# Nanobody substitutions against an archaeal small heat shock protein

A cysteine, set in a loop between a glycine and a proline, marks this site on a putative small heat shock protein from Euryarchaeota. Beside it lie several β-strands and an acidic loop.

Target sequence, possibly a single domain: MAALRVAPYVCAYSDENEENLHIEIELPGVDKKDITFKMQETSFSIDAARGDVRYVGTYAIGCPVDPDRAKATFRNGLLAVDVPYIQPAAEEVKQIPIAE

Starting nanobody (VHH): EVQLVESGGGVVQPGGSLRLSCAASGFTSSIRFMYWYRQAAGIERELIAYIYGNGITGYVDSVKGRFTISRDNSENTMYLQMNSLRAEDTGLYYCARGRRFIARGGRYEPIPDHWGQGTLVTVSS

The two are predicted to dock like this:
């Protein structure tokens, strides 16, 4: 029988200082070698298979991140990714406050 | 204490405009993720617009092109400019924030952890 395609459970959050994005993807029964995780500044995707199930999904990231600094670990069926948000340039353009 | 306070709701004729504000206070860190939700009578709250700390915005199709979300990061204040208002835009409009999201049915959705009280928008002729 063909493998069942399943959208994995994904939870993500920013750390307390909102400097890093933490992503958790539940991939029960998957071997690390069978995980394909890809990340761009504004998206990530997952494709992970075990015999009877294929976990697939593509997700937008609202605030851009730096994929070159992403770190991923896989333990007990949980893929955890930490990635910093892109830092603003030193000469950041600001919206002018509207006085009342 | 942590608060989100909406203002700017009111009664307006179809085709009119309103500008909603959401002032956030009591937070100890910057707020990266802010949202507008609305609730029409008998319907669950629905996400209508979002804005992130870097200025990236998004809208549901029913308001795209008519509503503009913006924010002043230095004041933790978010705005919703609503133009070309229609009767179906009537409802309670809520400011929300949260640092978490989950996927449901393959779609990525925010999970707010703080909500304002709501500001009423009535569009009637």
């Amino acid at each position: 029988m063909a493998a069942l395609r399943v959208a994995p459970y994904v939870c993500a959050y920013s750390d307390e200082n909102e400097e890093n994005l933490h992503i958790e993807i539940e991939l029960p029964g998957v071997d690390k070698k069978d995980i394909t995780f890809k990340m761009q500044e504004t998206s990530f995707s997952i494709d992970a298979a075990r015999g009877d199930v294929r976990y697939v999904g593509t997700y937008a990231i609202g605030c851009p991140v730096d994929p070159d600094r992403a770190k991923a670990t896989f333990r007990n069926g949980l893929l955890a990714v930490d990635v910093p948000y892109i830092q603003p340039a030193a000469e950041e353009v600001k919206q002018i406050p509207i006085a009342e | 204490e942590v608060q989100l306070v909406e203002s700017g709701g009111g009664v307006v004729q179809p085709g009119g405009s309103l500008r909603l504000s959401c002032a956030a206070s009591g937070f100890t860190s910057s707020i990266r993720f802010m949202y507008w939700y609305r609730q029409a009578a008998g319907i669950e709250r629905e996400l209508i617009a979002y804005i992130y700390g870097n200025g990236i915005t998004g809208y549901v199709d029913s308001v795209k092109g008519r509503f503009t979300i913006s924010r002043d990061n230095s004041e933790n204040t978010m705005y919703l400019q609503m133009n070309s208002l229609r009767a179906e835009d009537t409802g309670l409009y809520y400011c929300a924030r949260g640092r978490r999201f989950i996927a449901r049915g393959g779609r990525y959705e925010p999970i707010p952890d703080h909500w304002g009280q709501g500001t009423l928008v009535t569009v009637s002729s």

Numbering is sequential along each chain and follows no antibody scheme. At the start, the binder's CDR2 rests on that cysteine, target Cys63, while CDR1 reaches target Glu18. CDR3 pairs backbone to backbone with the target strand running from Val10 to Ser14.

Every structure and effect here is computed, with none measured. Each design is compared with the reference, the best binder so far, which is initially the starting sequence.

## The cysteine loop and its neighbours

Design 1 combines p.Asn54Trp in CDR2 with p.Ile102Trp in CDR3 and ranks worse. In the reference, Asn54 lies against target Cys63 and Pro64, and Ile102 against target Tyr9. The variant has no reliable predicted placement. An indole may be too bulky at either spot, but the pair cannot show which.

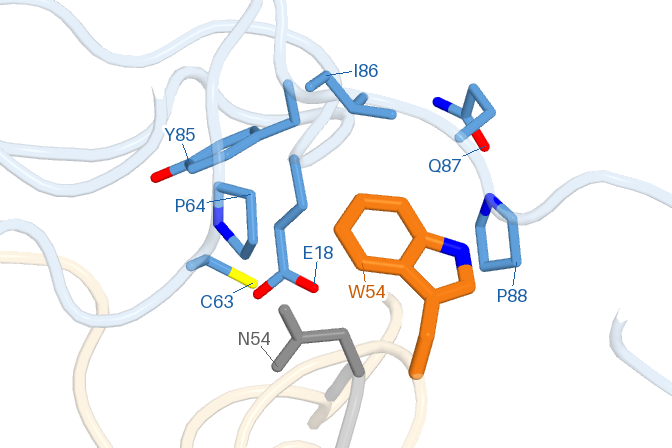
The p.Asn54Trp site, with the old side chain in gray, the new one in orange, and target residues including Cys63, Pro64 and Tyr85 in blue. Dashes in these pictures mark polar contacts in a single prediction; a bond that most other predictions lack is treated as absent in the text.

Design 2, p.Arg32Val in CDR1, is expected to reduce affinity. Arg32 hydrogen-bonds to target Glu18 through both backbone and side chain, and also leans on target Cys63 and Tyr85. A short, branched valine probably cannot span this surface, although the variant's pose is too uncertain to confirm that. Arginine stays.

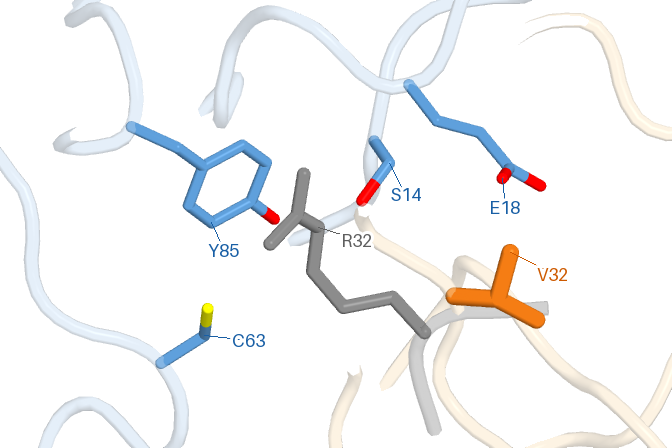
The p.Arg32Val substitution beside target Ser14, Glu18, Cys63 and Tyr85.

## CDR3 along the strands

Design 3 carries p.Ile102Val and comes out ahead in the prediction, becoming the reference. Isoleucine rests on target Tyr9, whereas valine only grazes target Tyr9, Val10 and Cys11. The contacts do not explain the gain. One possibility is that valine keeps the β-branching that suits a strand while being easier to accommodate.

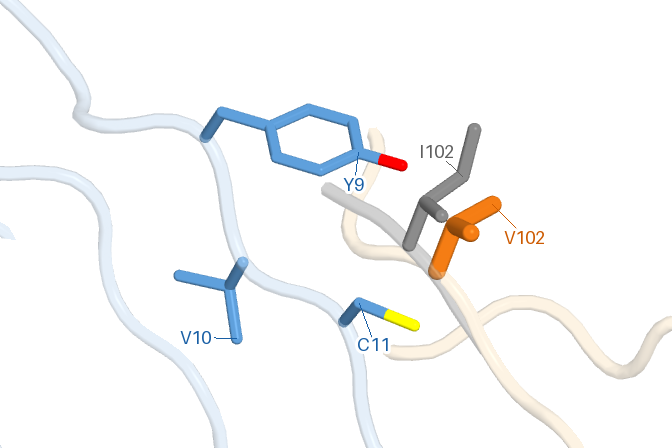
The p.Ile102Val substitution with target Tyr9, Val10 and Cys11.

Design 4 adds a methyl group through p.Gly106Ala, which is expected to hurt. Gly106 makes only glancing contact with target Thr58 and Tyr59, and the alanine variant cannot be placed with confidence. Alanine may disturb the loop's shape in this sequence context, but such sparse contacts leave the cause open.

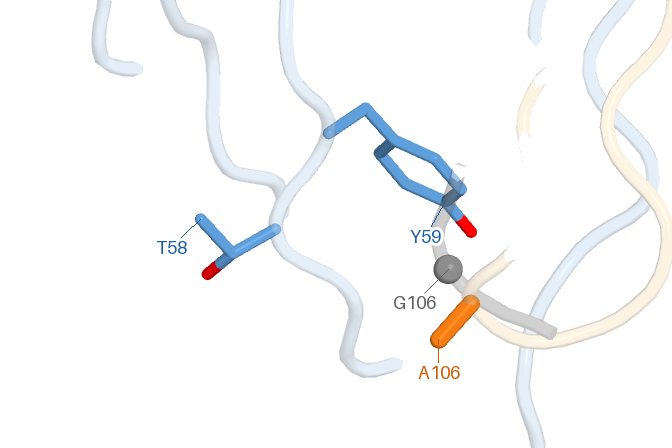
The p.Gly106Ala substitution near target Thr58 and Tyr59.

With p.Arg99His, design 5 ranks far worse. Arg99 pairs its backbone with target Ser14, while its side chain hydrogen-bonds to the backbone of target Ser14 and Asp15 and lies along Glu16 and Glu18. No dependable pose emerges for the variant. Histidine is shorter and mostly neutral, so it probably lacks the reach and charge that suit this acidic loop.

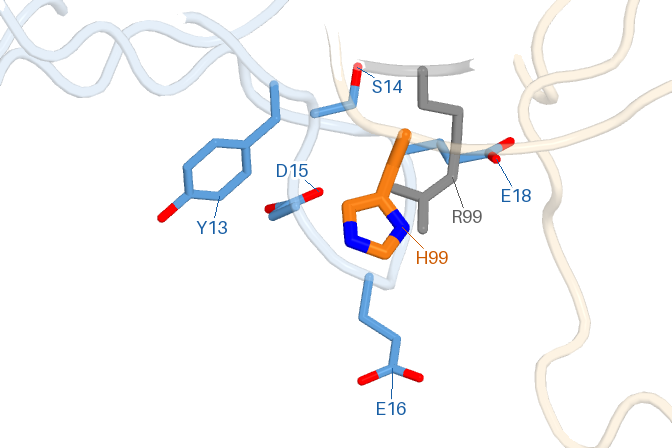
The p.Arg99His substitution among target Ser14, Asp15, Glu16 and Glu18.

## Around target Ser14 and Glu18

Design 6 joins p.Phe33Gln in CDR1 to p.Ile56Thr in CDR2 and is expected to be a far stronger binder. Both substitutions are carried forward. Phe33 lies against target Cys63 and Tyr85, whereas Gln33 hydrogen-bonds to target Ser14 and, through its backbone, to Glu18. Ile56 merely brushes target Gly62 and Pro64, while the smaller Thr56 settles on Cys63.

Neighbouring binder residues adjust too. Tyr50 gains contact with target Gly62, Tyr52 reaches target Tyr85, and Asn54 bonds to the backbone of target Ile86. Arg32 keeps only its backbone bond to target Glu18. Smaller polar side chains may let both loops seat more closely, though neither substitution can take the credit alone.

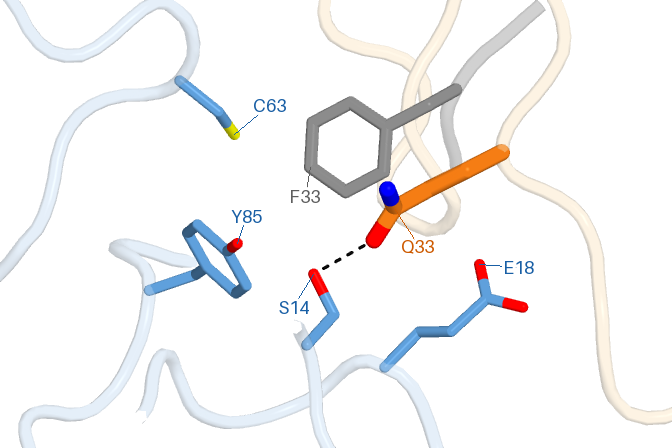
The p.Phe33Gln substitution with target Ser14, Glu18, Cys63 and Tyr85.

Design 7, with p.Arg32Ile and p.Phe101Ala, falls far behind in the prediction. In the reference, Arg32 bonds through its backbone to target Glu18, and Phe101 both pairs with and covers target Ala12. The variant's placement is unresolved. Loss of the ring could leave the strand pairing exposed, or branching at position 32 could distort CDR1.

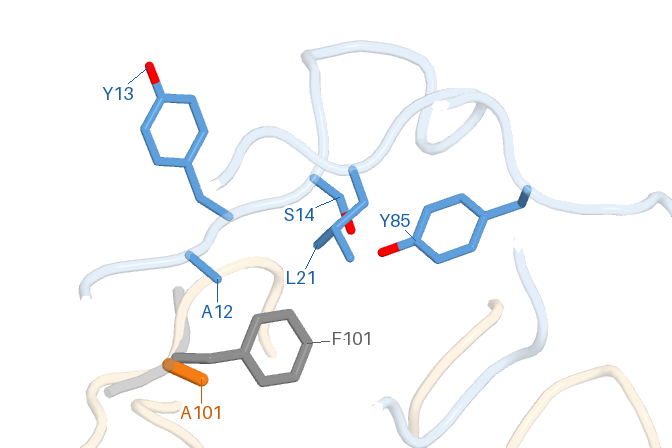
The p.Phe101Ala substitution near target Ala12, Tyr13 and Leu21.

Design 8 pairs p.Phe101Ile with p.Ala103Val and ranks about the same, so the reference stands. Ile101 keeps the backbone bond to target Ala12 but loses the packing there. Val103, like alanine, pairs with target Val10 and contacts Tyr59. The pose shifts, costing binder Gln33 its hydrogen bonds, while Arg32 rearranges on target Glu18 and Ser30 meets target Ala89. Preserved strand pairing may explain the tolerance.

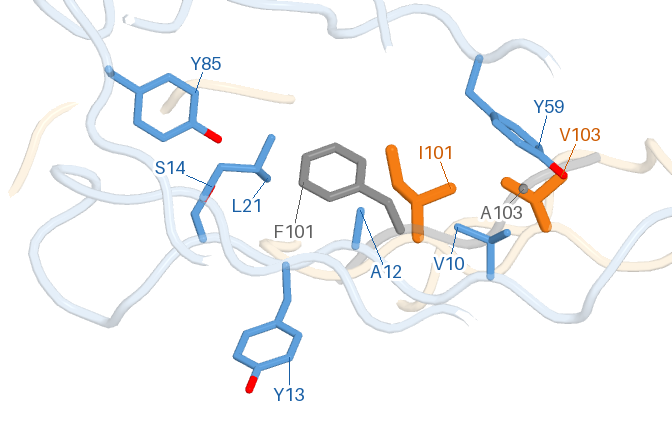
The p.Phe101Ile and p.Ala103Val substitutions with target Val10, Ala12, Leu21 and Tyr59.

In design 9, p.Gly53Glu in CDR2 is expected to reduce affinity sharply. Gly53 sits at the fringe of target Glu18, and its replacement only skims target Cys63 in a displaced pose. Binder Arg97 gains a salt bridge to target Glu18, but the backbone bonds from Arg32 and Gln33 to that residue disappear, as does the Gln33 bond to target Ser14. Added bulk or charge repulsion plausibly unseats the binder.

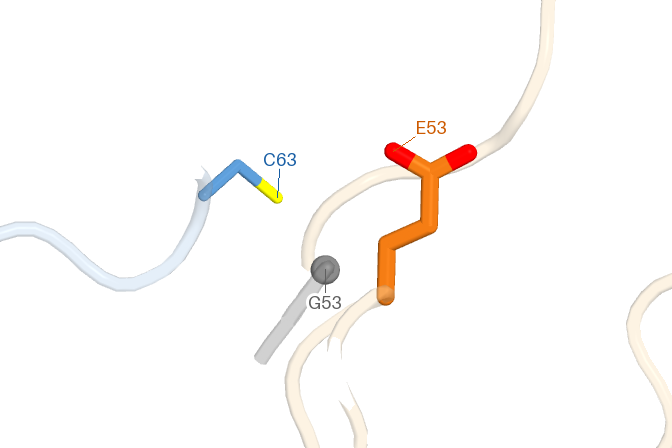
The p.Gly53Glu substitution beside target Cys63, with the old binder laid onto the new pose.

Design 10 introduces p.Ser30His in CDR1 and comes out about level. Serine lightly touches target Glu16 and Glu18, and histidine does no more than graze Glu18. The position appears peripheral, and serine is retained.

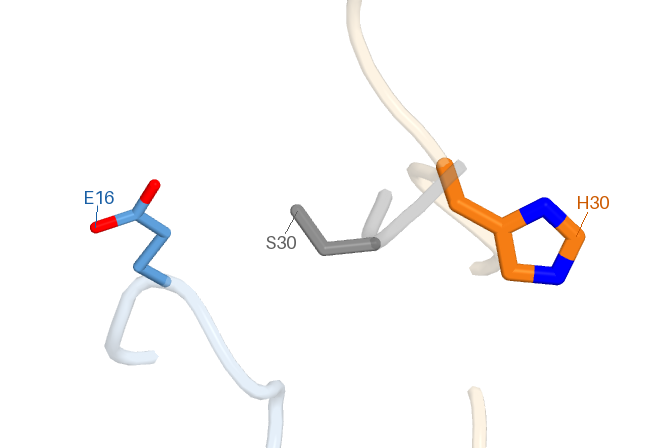
The p.Ser30His substitution near target Glu16.

Design 11 combines p.Gln33Phe with p.Tyr52Phe and is expected to be a much weaker binder. Phe33 loses glutamine's bonds to target Ser14 and Glu18. Phe52 keeps contact with target Gly62 but leaves Cys63 and Tyr85. As the pose shifts, binder Asn54 parts from target Ile86 and Pro88, and a new salt bridge from Arg97 to target Glu18 does not appear to compensate. This fits a role for Gln33, although the missing hydroxyl at position 52 may also matter.

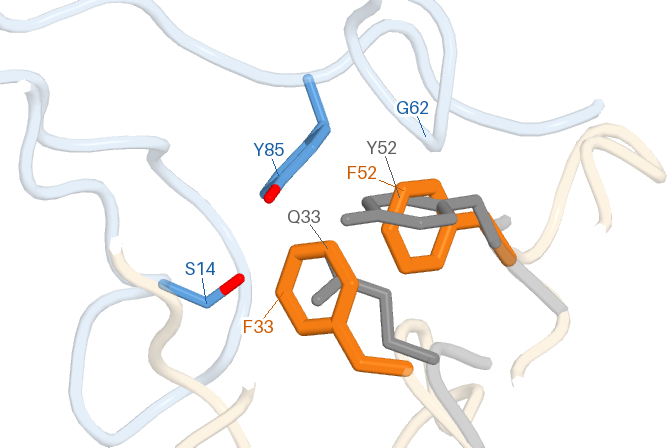
The p.Gln33Phe and p.Tyr52Phe substitutions with target Ser14, Gly62 and Tyr85, the old binder superimposed on the new pose.

Design 12, carrying p.Gln33Glu and p.Gly106Asn, ranks far worse. Gln33 bonds to target Ser14 and Glu18 in the reference, while Gly106 hardly meets target Thr58 and Tyr59. The variant yields no trustworthy pose. Glutamate would put a negative charge beside the acidic loop, a plausible penalty, but its effect cannot be separated from that of Asn106.

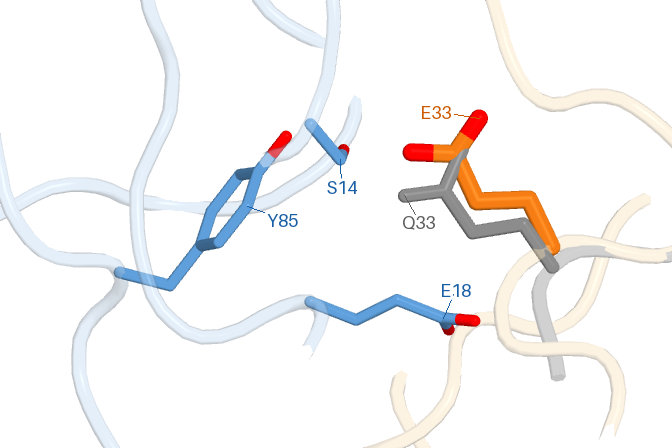
The p.Gln33Glu substitution near target Ser14, Glu18 and Tyr85, with the variant laid onto the earlier design's pose.

## The target segment from Tyr59 to Cys63

Design 13 makes p.Tyr52Phe and p.Ala103Gly, which together are expected to hurt greatly. Phe52 stays on target Cys63 and Tyr85 but loses Gly62. Gly103 retains the backbone bond to target Val10 without alanine's packing against Val10 and Tyr59. Binder Arg99 also releases target Asp15, despite some new contacts elsewhere. Glycine may loosen the paired strand, yet Phe52 appears in design 11 as well, so either could be responsible.

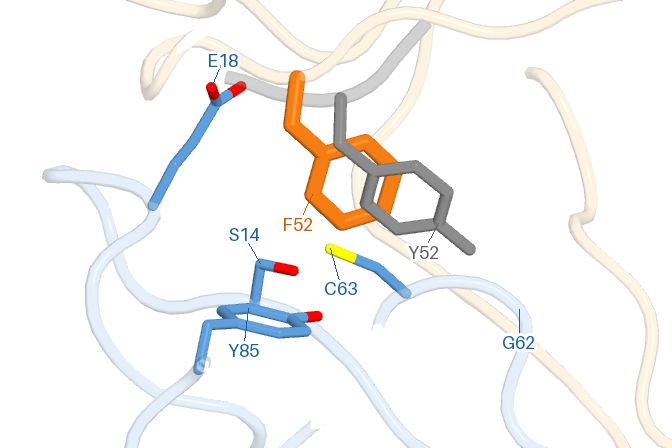
The p.Tyr52Phe substitution with target Gly62, Cys63 and Tyr85.

Design 14, p.Tyr50Arg in CDR2, leaves the ranking essentially unchanged and is not kept. Tyr50 lies on target Gly62 and hydrogen-bonds to its backbone, whereas arginine scarcely reaches it. Binder Tyr52 also loses target Tyr85. These contacts apparently contribute little, or their loss is offset in a way that is not visible.

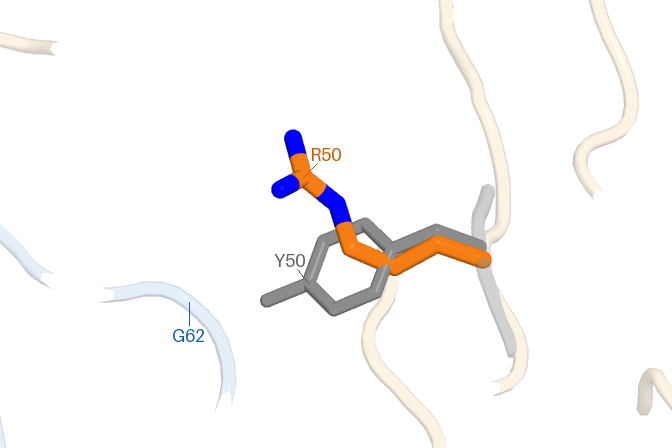
The p.Tyr50Arg substitution beside target Gly62.

Design 15 combines p.Gly106Asn with p.Tyr108Leu in CDR3 and is expected to enhance affinity greatly. It becomes the reference. Previously, Gly106 only skirts the target and Tyr108 rests on target Ala12. Now Asn106 and Leu108 both pair their backbones with target Ala60, and Arg107 lies against it. Leu108 keeps target Ala12 and also reaches Phe44.

CDR3 thus engages another target strand. Leucine may fit the hydrophobic surface more snugly than tyrosine, bringing the backbones within bonding distance. Neither substitution is tested alone, so the gain belongs to the pair. It also shows that position 106 need not be glycine.

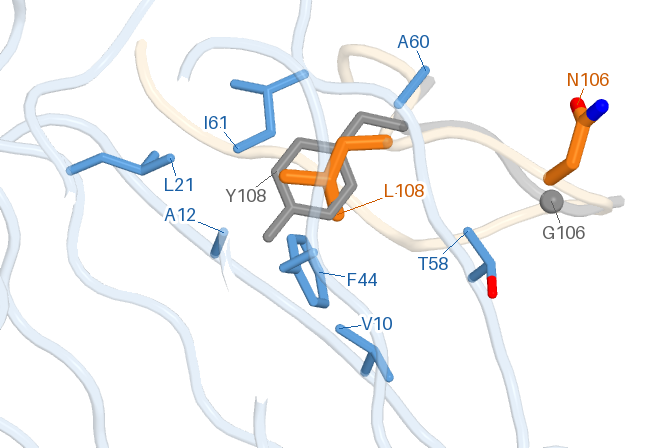
The p.Gly106Asn and p.Tyr108Leu substitutions among target Ala12, Phe44, Thr58 and Ala60.

With p.Tyr52Trp and p.Arg107Tyr, design 16 comes out behind in the prediction. Trp52 retains target Gly62, Cys63 and Tyr85, and Tyr107 touches target Ala60 as arginine does. Binder Arg32 and Gln33 even gain packing against target Glu18, so the contacts do not account for the decline. Losing the hydroxyl at 52 or the charge at 107 could contribute.

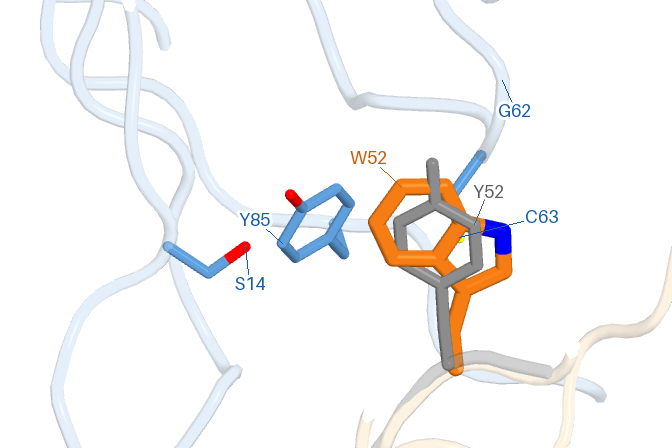
The p.Tyr52Trp substitution with target Ser14, Gly62, Cys63 and Tyr85.

## The whole interface

Design 15 is the best overall, ranking far better than the start with a confidently predicted interface. It carries p.Phe33Gln, p.Ile56Thr, p.Ile102Val, p.Gly106Asn and p.Tyr108Leu.

Final nanobody: EVQLVESGGGVVQPGGSLRLSCAASGFTSSIRQMYWYRQAAGIERELIAYIYGNGTTGYVDSVKGRFTISRDNSENTMYLQMNSLRAEDTGLYYCARGRRFVARGNRLEPIPDHWGQGTLVTVSS

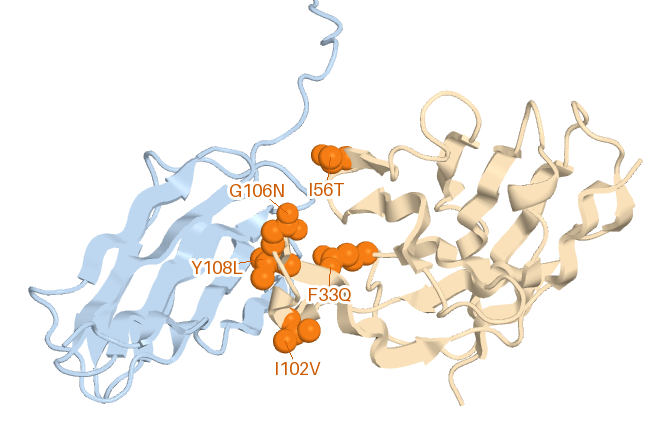
The final complex, with the target in pale blue, the binder in pale orange, and side chains that differ from the start as orange spheres.

The predictions favor a CDR3 that pairs with the target's strands: binder positions 99, 101 and 103 with target Ser14, Ala12 and Val10, and positions 106 and 108 with target Ala60. On that backbone they favor arginine at 99 beside the acidic loop, compact valine at 102, and Asn106 together with Leu108. Positions 101 and 103 accept hydrophobic pairs, either phenylalanine with alanine or isoleucine with valine.

In the binder's other loops, the preferred arrangement has neutral, polar Gln33 together with small Thr56, supported by Arg32, Gly53 and a Tyr52 over the cysteine loop. Positions 30 and 50 each tolerate the one replacement tried.

The predictions argue against Val32, Glu53, His99 and, at least alongside Tyr108, Ala106. With less certainty, because they come in pairs, they also disfavor tryptophan at 54 or 102, phenylalanine or glutamate at 33, replacing Tyr52, and trimming the side chains at 101 or 103.